The target was a DUF2007 domain-containing protein from Actinomycetota.

Target sequence: MSGTGPDLTVLEVVPTEAEAELICSLLQDAGIPAMQRQTTMGGGAADGFPAGGPREILVRAEQLSRARETLERQQRGAG

Starting nanobody, numbered sequentially along the chain: QVQLVEYGGGSVQAGGYLRLSCVASGSIASLAVTGWYRQAPGKERELVASIFSRGSTKYADSVKGRFTISRDNAKNTVYLQMNSLKPEDTAVYYCAAVLRRGTLTVYWGQGTQVTVSS

In silico complex, binder last:
Amino acid sequence: MSGTGPDLTVLEVVPTEAEAELICSLLQDAGIPAMQRQTTMGGGAADGFPAGGPREILVRAEQLSRARETLERQQRGAG
Amino acid sequence: QVQLVEYGGGSVQAGGYLRLSCVASGSIASLAVTGWYRQAPGKERELVASIFSRGSTKYADSVKGRFTISRDNAKNTVYLQMNSLKPEDTAVYYCAAVLRRGTLTVYWGQGTQVTVSS
């Protein structure tokens, strides 16, 4: 039993929801389930982040290494 | 780092077409993903289409069958062909890309206006 939900870990923190969406789409294209959530610290202008940010990008802990490797592999494949 | 510049915006009647171009200052082949976003007045920026370095594509449901994203590595350009345009497609369209060197960073263009009149 996986407890109260999947074991999620933060892959990356990005400034905006739009940026998180693009990165999640990259992971999903590679077959890696990903989600985003708002970090709570600044929810407004006080922390210097745009509205809707910052966002955490989350993957299952078991897929963290695969997620990082997949992103690295995408950088190599362009030739 | 990379700079992105959008071209091809303008005004068109409903049912018409436009092609947007996103030109990158660095090699577009080194981008993990390039996406087109749009933002209508008073609304949040939304992902319209994305193209990945391995060639796969993804579209928002609202544009499937009407819009096509493509890339030309030799010209360092990503295109958005927009057919069968509707007034609800009116927005500023932004190019965005993820360039992976060291850290994941999303780069944005300045945007280009698309206006569709009924």

All structures and changes in binding were predicted computationally, and none was measured in the laboratory.

The first mutant, V106→I in the binder's CDR3, underperformed the starting design in silico. The edit lengthened a branched hydrophobic side chain, but neither design had a reliable binding pose, so contacts could not explain the difference. The starting design remained the parent.

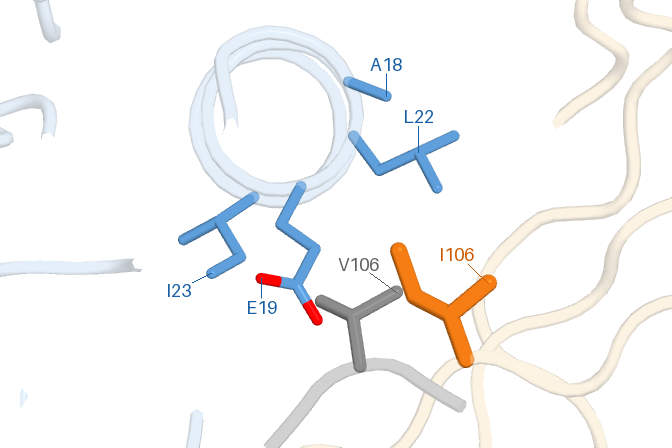
V106→I near target A18, E19, L22 and I23, with the old side chain gray, the new one orange and target residues blue. Only one of the repeated predictions is pictured each time, with dashes for its possible hydrogen bonds; the description keeps to bonds found in a majority of the models.

Combining V33→A in CDR1 with L104→F in CDR3 was predicted to be strongly beneficial, and this mutant became the parent. A well-defined pose emerged, with binder A33 against L22 and L26 of a target helix. The F104 ring lay between target strand residues L11 and E12 and helical residues I23 and L71. A small side chain may have allowed close approach while the ring filled a largely hydrophobic site, although neither edit was tested alone.

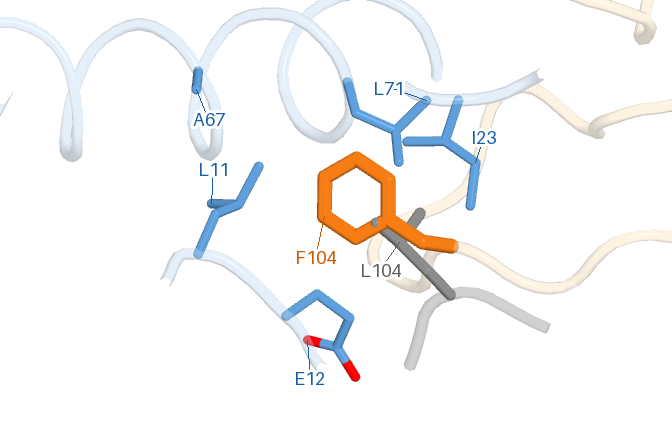
L104→F with target L11, E12, I23, A67 and L71.

The CDR2 edit F52→L underperformed by a wide margin in silico and was discarded. Binder F52 had rested against target S25, L26 and D29, whereas the leucine mutant could not be placed reliably. The broad, flat ring probably covered this helical surface in a way that leucine could not.

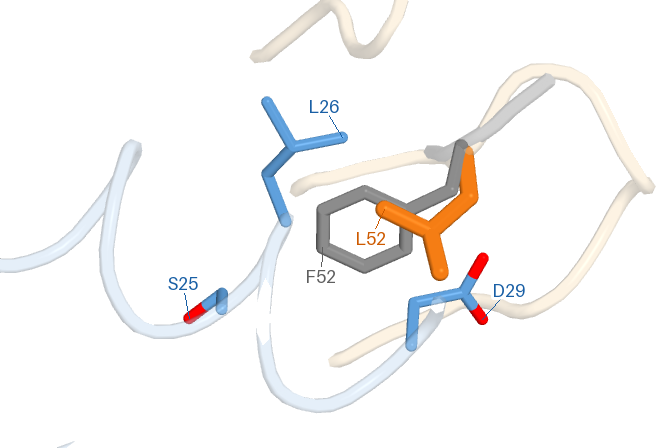
F52→L laid onto the parent's pose, with target S25, L26 and D29.

R100→Y, in CDR3, outperformed the parent in silico and was carried forward. The arginine had only grazed target L71, but tyrosine lay against both L71 and E72, plausibly because its ring offered more nonpolar surface. The pose also shifted. Binder R54 gained a salt bridge and a backbone hydrogen bond with target D29, binder V98 moved from target L26 to I23, and binder K58 lost its salt bridge to target E21.

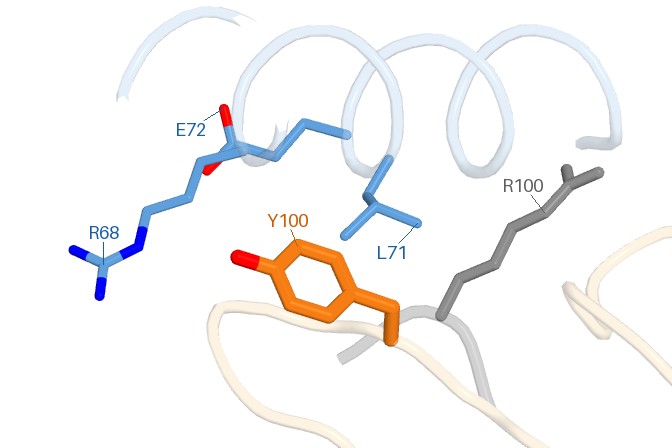
R100→Y with target R68, L71 and E72, the old binder laid onto the new pose.

I28→T in CDR1 was predicted to be neutral and was not retained. Neither side chain made persistent contact with the target, which probably explained the tolerance for a more polar residue.

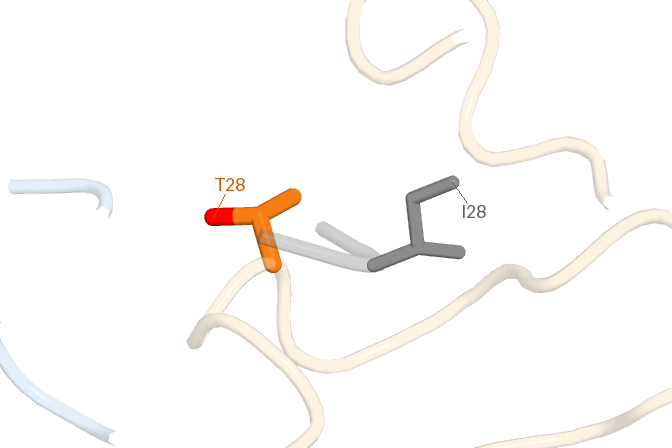
I28→T with the old binder laid onto the new pose and no target residue close enough to draw.

The F104→S mutant fell far below the parent in silico. Phenylalanine had contacted target L11, E12, I23 and L71, with its backbone hydrogen-bonded to E12. Serine kept only packing against E12, and binder framework residue Y37 lost contact with target L22. The small polar side chain presumably left the hydrophobic site unfilled, and F104 was kept.

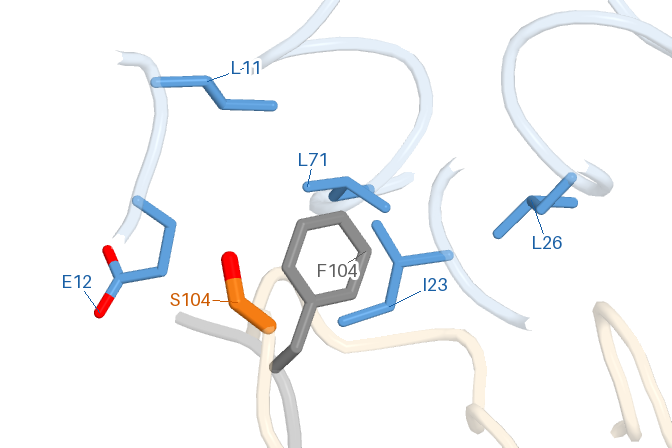
F104→S with target L11, E12, I23, L26 and L71.

V98→R in CDR3 was predicted to be severely deleterious and was rejected. Valine had sat against target L22 and I23, and with arginine no dependable pose remained. A long, charged side chain was probably hard to accommodate against these aliphatic residues, despite the acidic E12 nearby on the target.

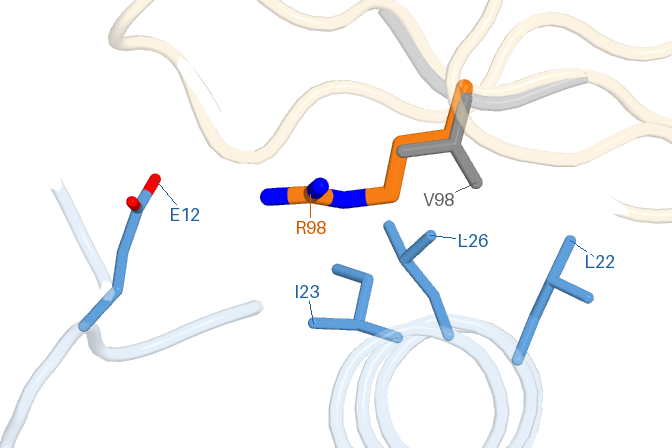
V98→R laid onto the parent's pose, with target E12, L22, I23 and L26.

T103→R, also in CDR3, performed on a par with the parent in silico and was not adopted. The threonine had hydrogen-bonded to target E12, which arginine only brushed. Opposite charges thus produced no salt bridge, and the original hydrogen bond appeared dispensable.

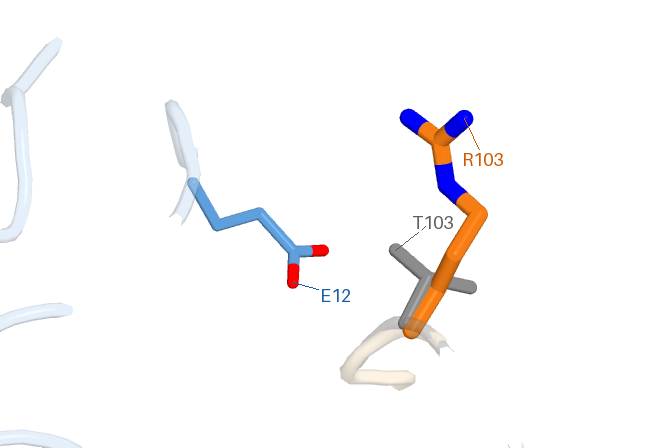
T103→R beside target E12.

A mutant pairing F52→W with the CDR3 edit R101→Y greatly underperformed in silico, leaving the parent unchanged. Its pose was too uncertain to assign contacts. Binder F52 had covered target S25, L26 and D29, while R101 had no stable partner. A poor fit of the larger indole was therefore the likelier cause, although the edits were not separated.

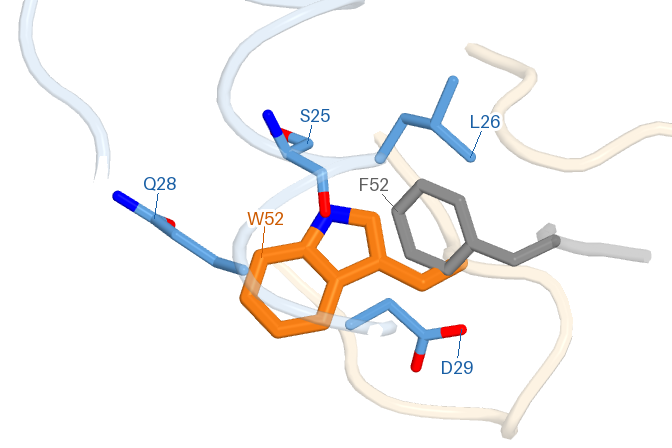
F52→W with target S25, L26, Q28 and D29.

L31→P in CDR1 was predicted to be beneficial and gave the next parent. Leucine had made no lasting contact, and proline only skimmed target Q75. Elsewhere, binder L99 gained packing against Q75, the Y100 backbone hydrogen-bonded to it, and binder L47 met target L22, while binder K58 lost a hydrogen bond to target S25. Because proline restricts the backbone, the benefit may have come from loop shape more than direct contact.

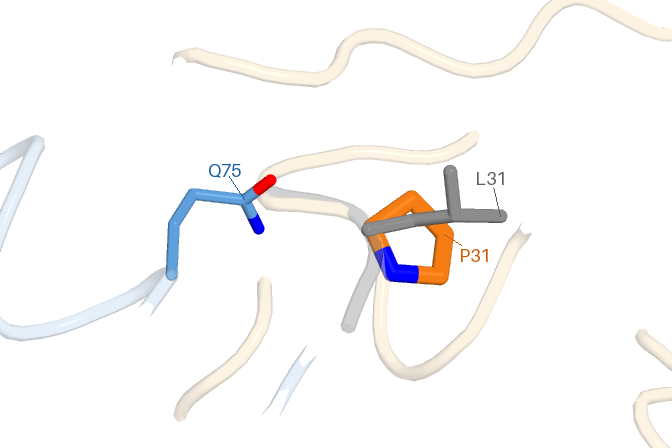
L31→P beside target Q75.

F104→N proved highly deleterious in the predictions and was dropped. Asparagine retained none of the phenylalanine's contacts. Binder T105 instead engaged target E12 and I23, V98 slid from target I23 to L26, and binder S30 and L99 lost contacts with target Q75. The loop appeared to rearrange around a site that a polar amide could not satisfy.

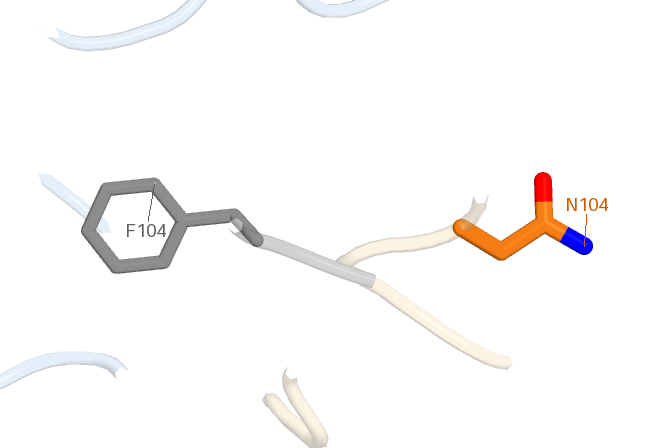
F104→N with the old binder laid onto the new pose and no target residue close enough to draw.

The F104→W mutant underperformed sharply in silico, so phenylalanine stayed. Tryptophan still reached target L11, E12 and L71, but lost I23 and the backbone hydrogen bond to E12. Although binder V106 picked up I23, Y100 lost target L71 and S30 lost its bond to target Q75. The site seemed to select for size and shape as well as hydrophobicity.

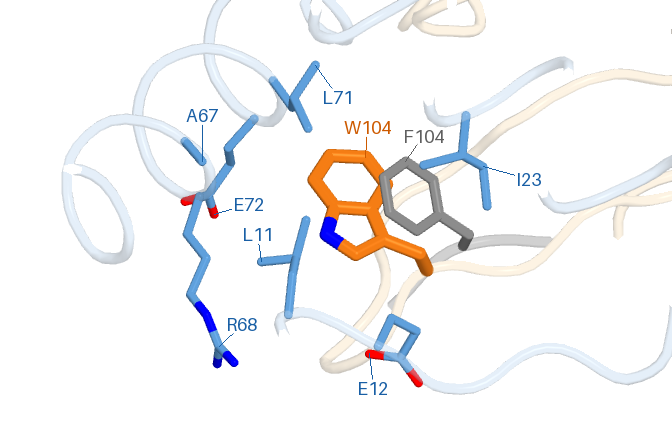
F104→W with target L11, E12, I23, A67, R68, L71 and E72.

For G102→P in CDR3, the predicted effect was neutral, and the parent was kept. Both residues made only marginal contact with target E72, and neighboring binder T103 exchanged its hydrogen bond to target E12 for packing. The loop apparently tolerated a stiffer backbone here without profiting from it.

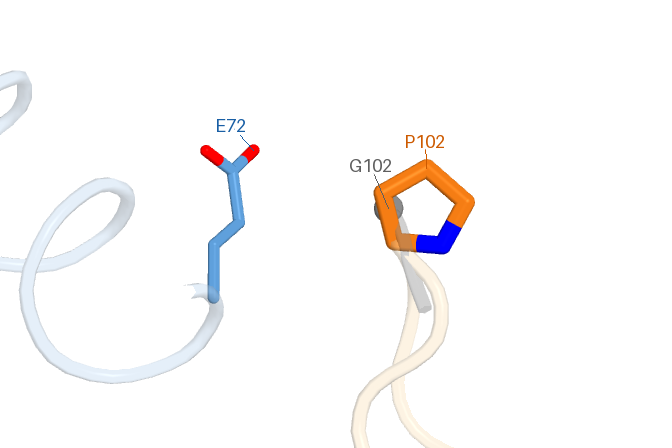
G102→P beside target E72.

Together, A33→L and V98→I were predicted to be strongly deleterious, and neither was retained. Binder I98 preserved the valine's contacts with target L22 and I23, but L33 lost the alanine's contacts with L22 and L26. Binder L47 separated from target E21 and L22, and S30 lost its bond to target Q75, although K58 regained one to target S25. Crowding at position 33 would fit the earlier result with alanine, but a contribution from I98 could not be excluded.

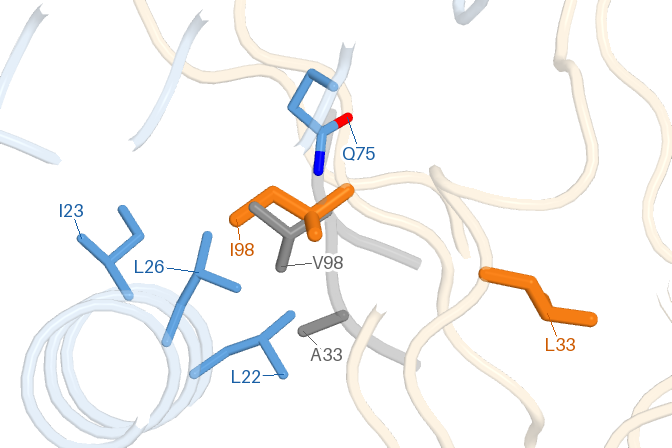
V98→I and A33→L with target L22, I23, L26 and Q75.

The double mutant Y100→L and F104→L underperformed in silico and was set aside. Binder L100 kept the tyrosine's contacts, while L104 lost target L11 but held E12, I23 and L71. Binder V106 gained target I23, whereas S30 and T103 lost hydrogen bonds to target Q75 and E12, respectively. Leucine may have filled the site at 104 only partly, though the decline could not be assigned to either edit.

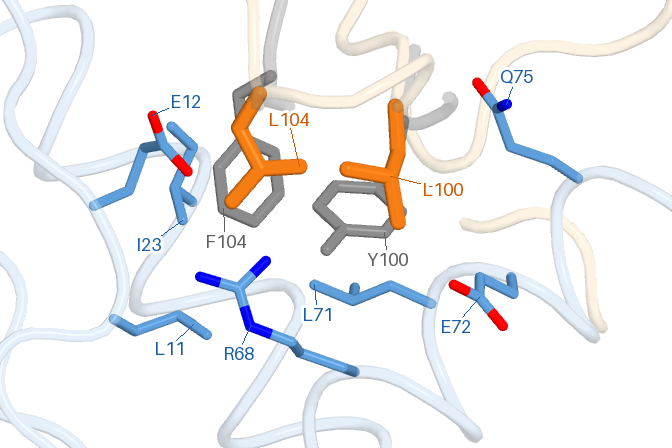
F104→L and Y100→L with target L11, E12, I23, R68, L71, E72 and Q75.

F52→L, tested on the current parent, was predicted to be markedly deleterious and was again rejected. This time a pose persisted, with leucine touching target L26 and D29 but missing S25, and binder A33 losing target L26. The large penalty in two backgrounds suggested that the ring also helped seat CDR1 against the helix.

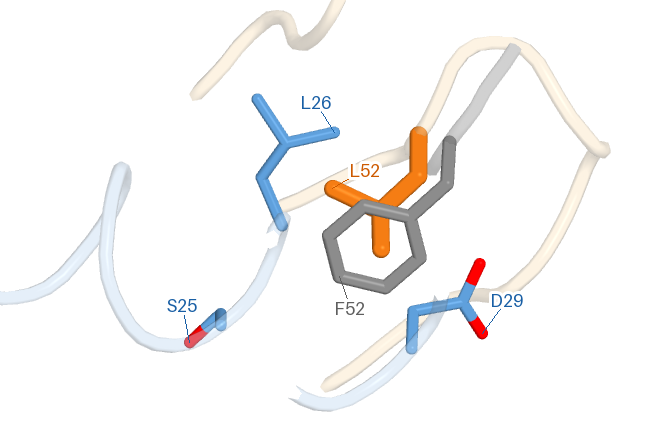
F52→L with target S25, L26 and D29.

L99→S in CDR3 matched the parent in silico and was not carried forward. Leucine had packed against target Q75, which serine scarcely reached, so this contact probably contributed little.

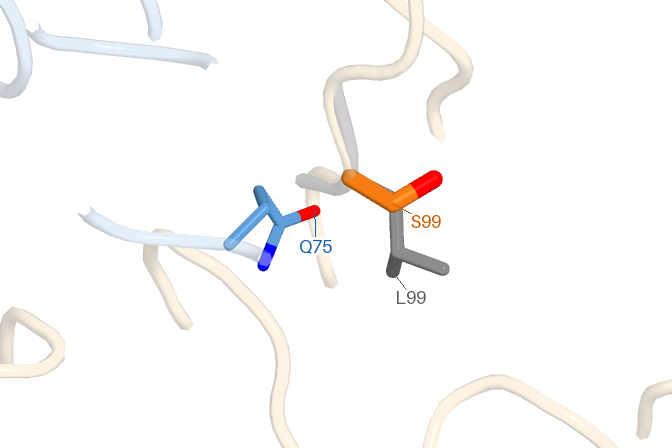
L99→S beside target Q75.

A29→L in CDR1 with V106→A was predicted to be neutral overall, and the parent stood. Binder L29 lost the alanine's contact with target A78, while A106 still touched target E19 as valine had. Binder Y37 also lost target L22. These contacts seemed expendable, although the two edits could have offset each other.

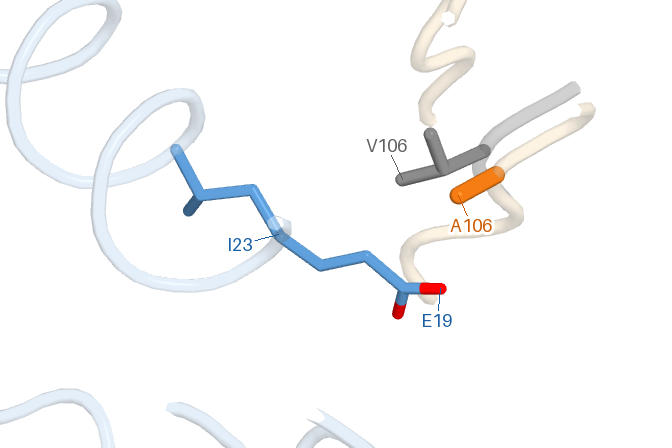
V106→A with target E19 and I23.

The CDR1 edit A32→I outperformed the parent in silico and was retained. Alanine had contacted only target L26, whereas isoleucine also reached Q74 and Q75. The larger branched side chain probably filled spare room between the two target helices, covering the nonpolar portions of the glutamines.

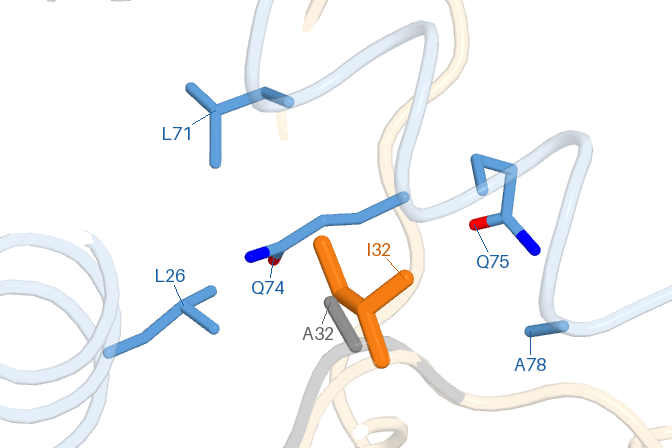
A32→I with target L26, L71, Q74, Q75 and A78.

This mutant was the best design overall, carrying L31→P, A32→I, V33→A, R100→Y and L104→F. It had a confidently modelled interface and far outperformed the starting nanobody in silico.

Final sequence: QVQLVEYGGGSVQAGGYLRLSCVASGSIASPIATGWYRQAPGKERELVASIFSRGSTKYADSVKGRFTISRDNAKNTVYLQMNSLKPEDTAVYYCAAVLYRGTFTVYWGQGTQVTVSS

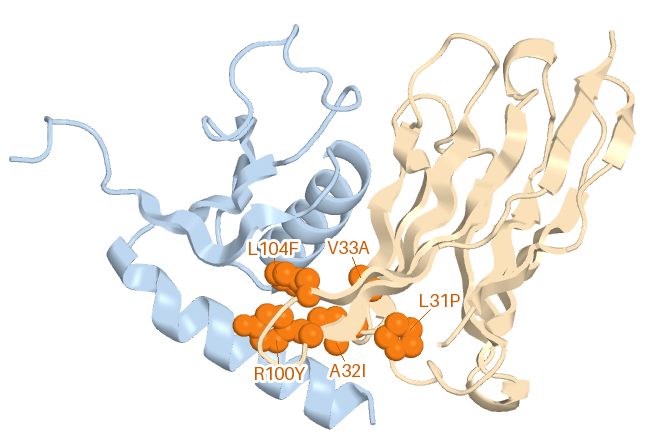
The final complex, with the target pale blue, the binder pale orange and side chains that differ from the start as orange spheres.

The predictions favored closely fitted hydrophobic coverage of target L22, I23, L26 and L71. Phenylalanine was preferred at binder position 104, spanning target L11, E12, I23 and L71, and at position 52, against target S25, L26 and D29. Between them, the best designs kept a small A33 and a compact V98 on the helix, with I32 reaching from target L26 to Q74 and Q75. Tyrosine was favored over arginine at binder position 100, beside target L71 and E72, and proline over leucine at 31.

Around this core, binder R54 and S56 made polar contacts with target D29, and S30 with target Q75 and A78. Framework residues Y37, L47 and W108 covered target A18, E19, E21 and L22, although none of these supporting positions was edited. Binder positions 28, 99, 102 and 103 tolerated the substitutions tried. The predictions argued against polar or oversized residues at 104, leucine at 52 and arginine at 98, and, less certainly, against added bulk at 33 or 52.